# Designing a minibinder for cyanophage Pam3 gp18

The target is a protein containing the gp18 baseplate plug domain of cyanophage Pam3. Its binding site combines helices, strands and loops, with nonpolar side chains among charged ones.

Target sequence: MSVESEAQAFKELMSKLPTGYVKFIPFSARNAVSFEFNGVTVLLSALRYNEYSNCYMFDMSWSSTDIIYGIPIRAGIDILKQYKTPLPNMYASNRTFPSQEVLSWREMNLFLIDVSVLENVQS

Starting binder, with 89 residues and three helices: SNAKLNELVREIIRSVKEILRIIEETADENPDFALSAISALIIIIEEPAEVVRRRGGSEEVYREAEDLIREMERVFARIARKRARRRAQ

All structures and binding changes here are computed, and none was observed experimentally. Each trial mutates the parent sequence, meaning the best design so far. Mutated positions belong to the binder, while names such as Y91 refer to the target unless stated otherwise.

## Along the first two helices

What comes of I to Y at position 19 with E to D at position 47? The predicted loss is large. Tyrosine touches A9, F10 and L13, where isoleucine reached L13, M14, K16 and L17, and the pose shifts. The shorter aspartate loses glutamate's hydrogen bond to Y91.

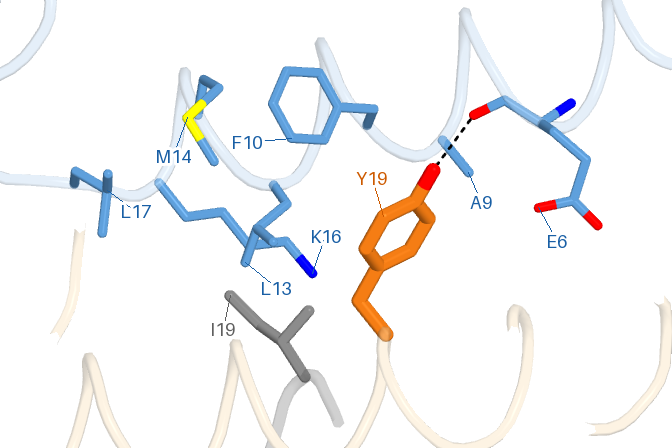
I to Y at position 19 near target L13 and L17, with the old side chain gray, the new orange and the target blue. Here and below, any dashes link polar atoms that lie close in one sampled model; the text counts only contacts that most of the models share.

How do P to A at position 48 and E to A at position 73 fare? The design ranks better and becomes the parent sequence. Proline packed against Y21 and L118, whereas alanine makes a backbone hydrogen bond to Y21 and may suit helix 2 better. Position 73 nearly loses touch with F97.

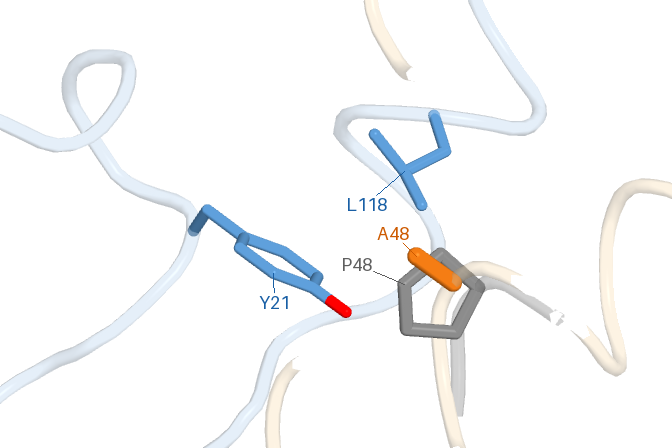
P to A at position 48, beside target Y21 and L118.

What about K to R at position 4, R to E at position 21, F to P at position 33 and E to R at position 46? The modelled interaction gets stronger, and all four carry forward. Arginine 46 adds a hydrogen bond to the G76 backbone, perhaps offsetting proline's loss of A9, F10 and L13. Position 4 still touches V121, and 21 has no steady contact.

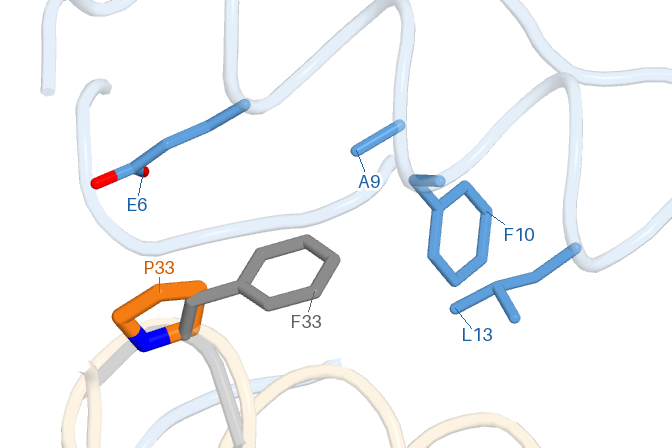
F to P at position 33, with target E6, A9, F10 and L13.

What follows from R to L at position 4, S to A at position 15, S to T at position 39 and L to S at position 41? Affinity is expected to fall. Leucine 4 adds Q122, but the hydrogen bonds from 15 to K16 and from 39 to N94 disappear, as does packing between 41 and M14.

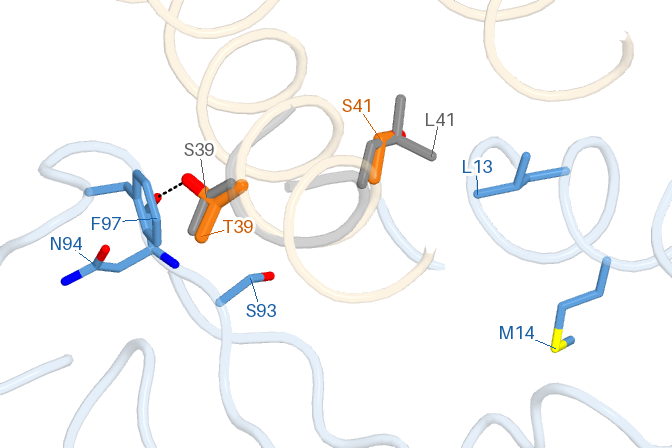
S to T at position 39 and L to S at position 41, near target N94 and M14.

How does the binder take S to T at position 1, V to L at position 9, E to V at position 47 and V to L at position 51? It ranks worse. Valine still packs against Y91 and I113 but cannot hydrogen-bond to Y91, a possible cause. Leucine 51 adds E119, while positions 1 and 9 lose only faint contacts.

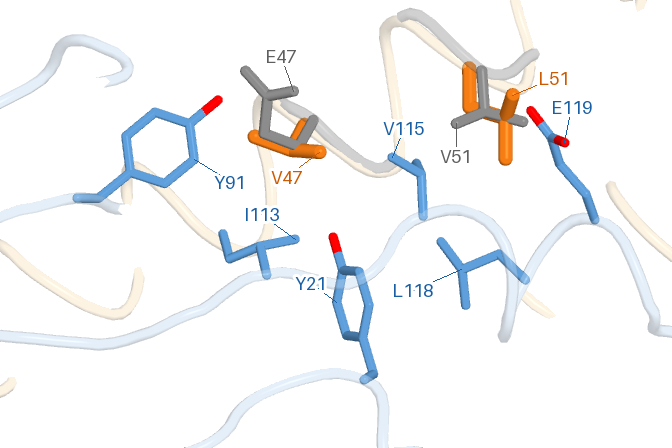
E to V at position 47 and V to L at position 51, near target Y91, I113 and L118.

## The start of helix 2 and its surroundings

What happens with P to F at position 33 and M to L at position 72? There is a predicted gain, and both join the parent sequence. Proline touched only E6, while the ring also covers A9, F10 and L13. Since position 72 has no steady contact, this nonpolar packing is the likelier explanation.

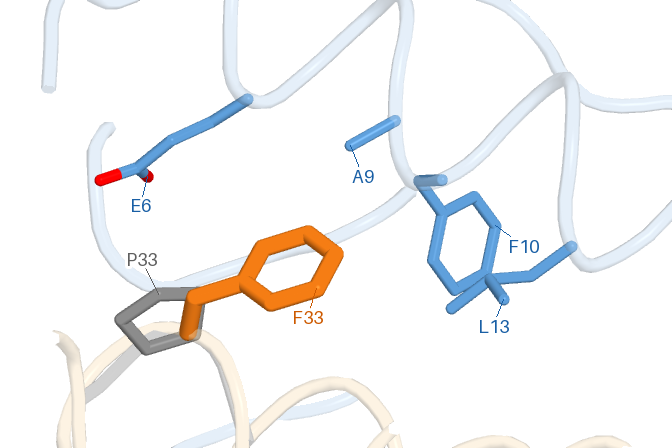
P to F at position 33, with target E6, A9, F10 and L13.

And I to H at position 22 with F to N at position 33? By the model, this design is far less likely to bind. Small, polar asparagine only grazes E6, abandoning the surface the ring covered. Histidine keeps L13 but loses K16.

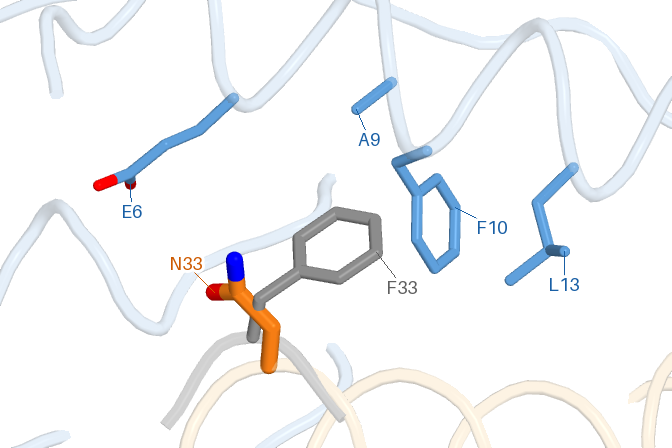
F to N at position 33, with target E6, A9, F10 and L13.

What do A to M at position 40 and F to Y at position 76 bring? The modelled interaction weakens. Methionine adds S93 and N109 to alanine's F10 and F111, and tyrosine, on helix 3, gains backbone hydrogen bonds to R95 and F97. Helix 1 loses contacts, so the extra bulk may disturb the fit.

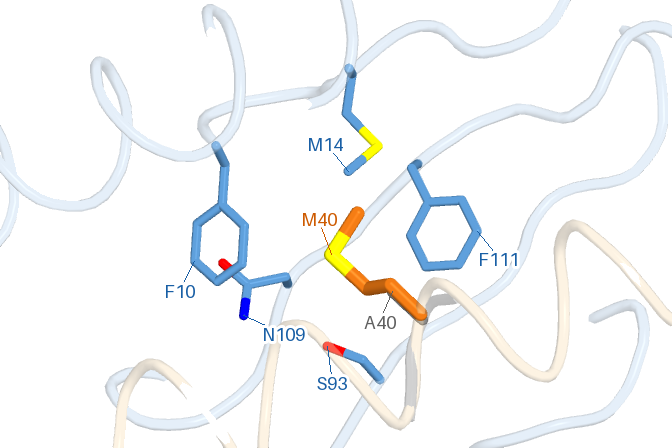
A to M at position 40, among target F10, S93, N109 and F111.

## Around Y91 and the charged edges

What results from I to M at position 12, N to Y at position 30, E to Y at position 47 and R to K at position 55? The design ranks much worse. Tyrosine 47 still hydrogen-bonds to Y91, so that bond alone seems insufficient. Lysine loses the E119 salt bridge, position 30 trades E6 for M1, and 12 keeps its partners.

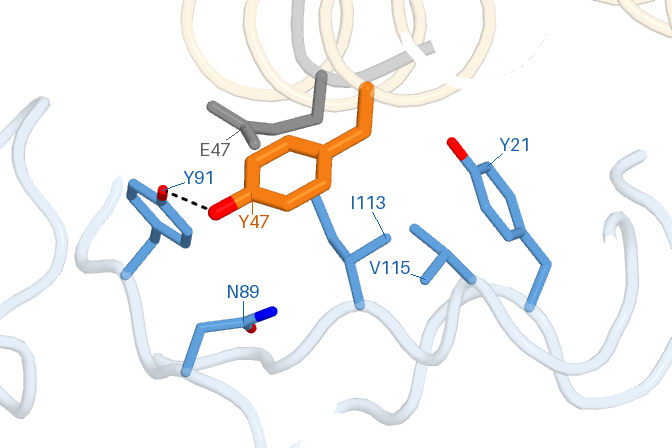
E to Y at position 47, near target Y91, I113 and V115.

Do E to D at position 11 and D to E at position 32 matter? Predicted affinity is about the same, and the parent sequence stays. Both keep their charge, though position 11 nearly leaves P18, and 32 touches R95 without its former salt bridge.

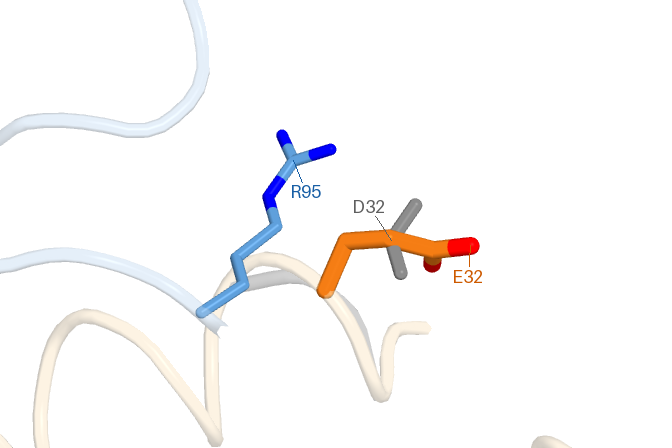
D to E at position 32, beside target R95.

What of I to M at position 12 with R to A at position 54? The pair is expected to reduce affinity. Methionine retains P18, Y21 and L118, but alanine gives up a salt bridge to E119. That loss, or a poorer fit of the flexible methionine, could be responsible.

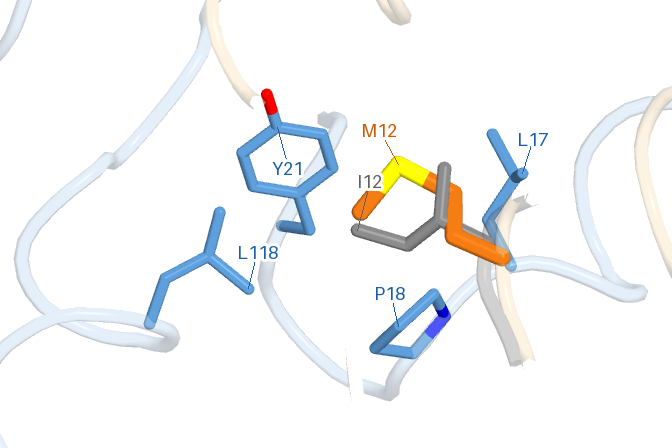
I to M at position 12, with target P18, Y21 and L118.

How do S to A at position 39, I to L at position 42, I to A at position 43 and E to F at position 47 perform? The predicted loss is large. Hydrogen bonds to N94 and Y91 vanish, position 42 leaves F97, and 43 loses G76 and F111. The ring's added contacts with N89 and V115 apparently cannot compensate.

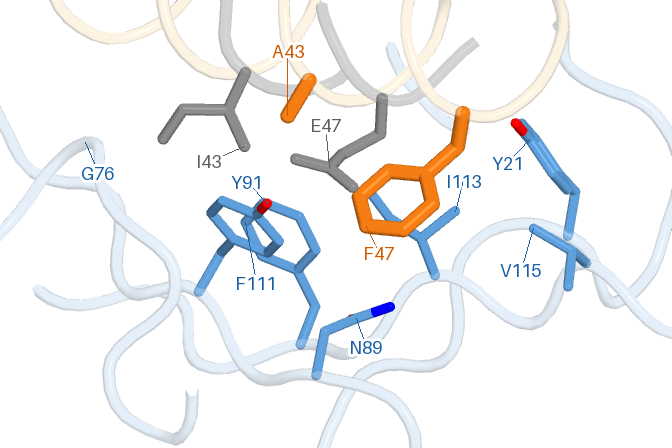
E to F at position 47 and I to A at position 43, near target Y91 and F111.

And S to D at position 39 with E to M at position 47? The modelled interaction becomes much weaker. Aspartate loses serine's hydrogen bond to the N94 backbone, plausibly because it has no hydroxyl to donate. Methionine packs against N89, I113 and V115 but leaves Y91.

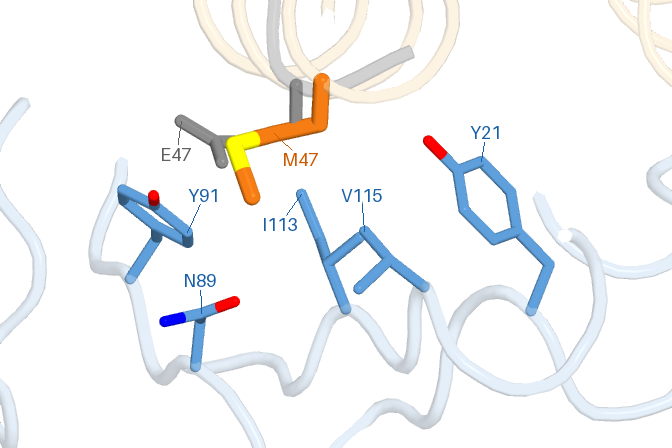
E to M at position 47, with target N89, Y91, I113 and V115.

## Helix 1 and neighbouring contacts

What is the effect of I to L at both positions 22 and 43? The design ranks worse. Position 22 keeps L13 and K16, and 43 keeps G76, Y91 and F111, so these contacts do not explain it. The binder's I44 does lose F111, hinting that branching affects the fit.

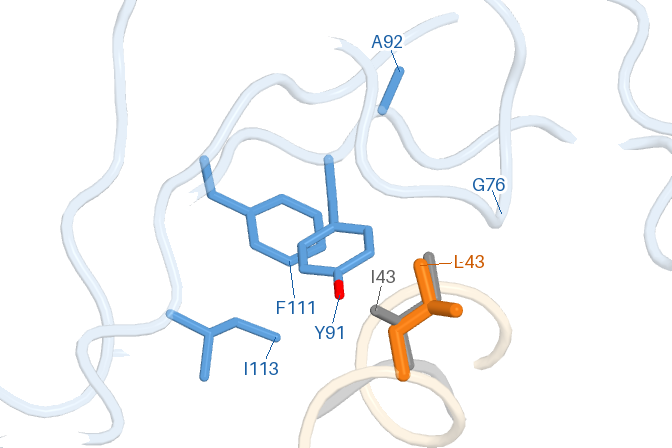
I to L at position 43, among target G76, Y91 and F111.

What about E to Q at position 18 with N to Y at position 30? The ranking hardly moves, and neither is kept. Glutamine drops the K16 salt bridge, and tyrosine swaps a hydrogen bond to E6 for packing against M1. Those polar contacts may be dispensable, or the effects may cancel.

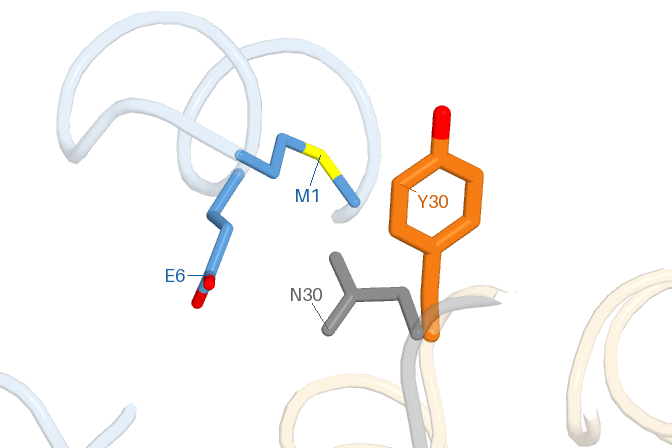
N to Y at position 30, near target M1 and E6.

What comes of L to Y at position 5, L to I at position 8, V to K at position 9 and A to F at position 73? Affinity is expected to drop sharply. Tyrosine adds E119 and phenylalanine packs against F97, but position 8 moves from L118 to V121, and lysine still only brushes L118. The binder's I44 also loses M14 and F111, suggesting wider disruption.

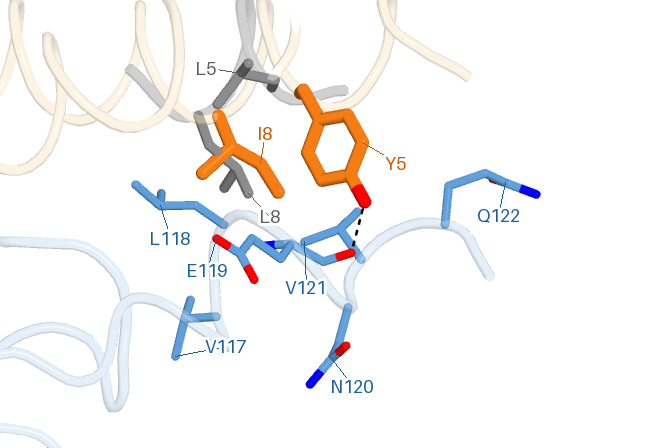
L to I at position 8 and L to Y at position 5, near target L118, E119 and V121.

## What this target wants

The best design comes from the sixth trial and ranks far better than the start, with a confidently predicted interface. It differs by the binder's R4, E21, R46, A48, L72 and A73.

Final sequence: SNARLNELVREIIRSVKEILEIIEETADENPDFALSAISALIIIIREAAEVVRRRGGSEEVYREAEDLIRELARVFARIARKRARRRAQ

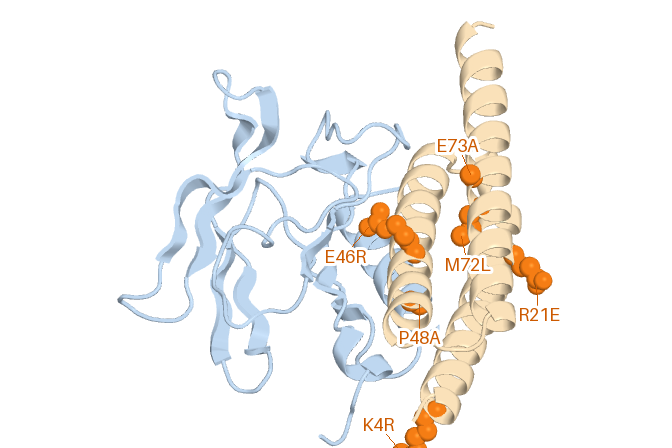
The final complex, with the target pale blue, the binder pale orange and side chains changed from the start as orange spheres.

Since mutations came in groups, single-position preferences are inferences. The predictions favor a nonpolar core: phenylalanine at binder position 33 over F10 and L13, isoleucines at 12, 19, 22, 43 and 44, leucines at 5 and 8 against L118, and small alanines at 40 and 48.

Around that core, they favor serine at 39 for the N94 backbone, glutamate at 47 for Y91, and arginines at 46 for the G76 backbone and at 54 and 55 for E119. Positions 11, 18, 30 and 32 appear more forgiving.

They argue against a small polar residue at 33, extra bulk at 19 or 40, and replacing serine 39 or glutamate 47, since every design that changed either ranks worse.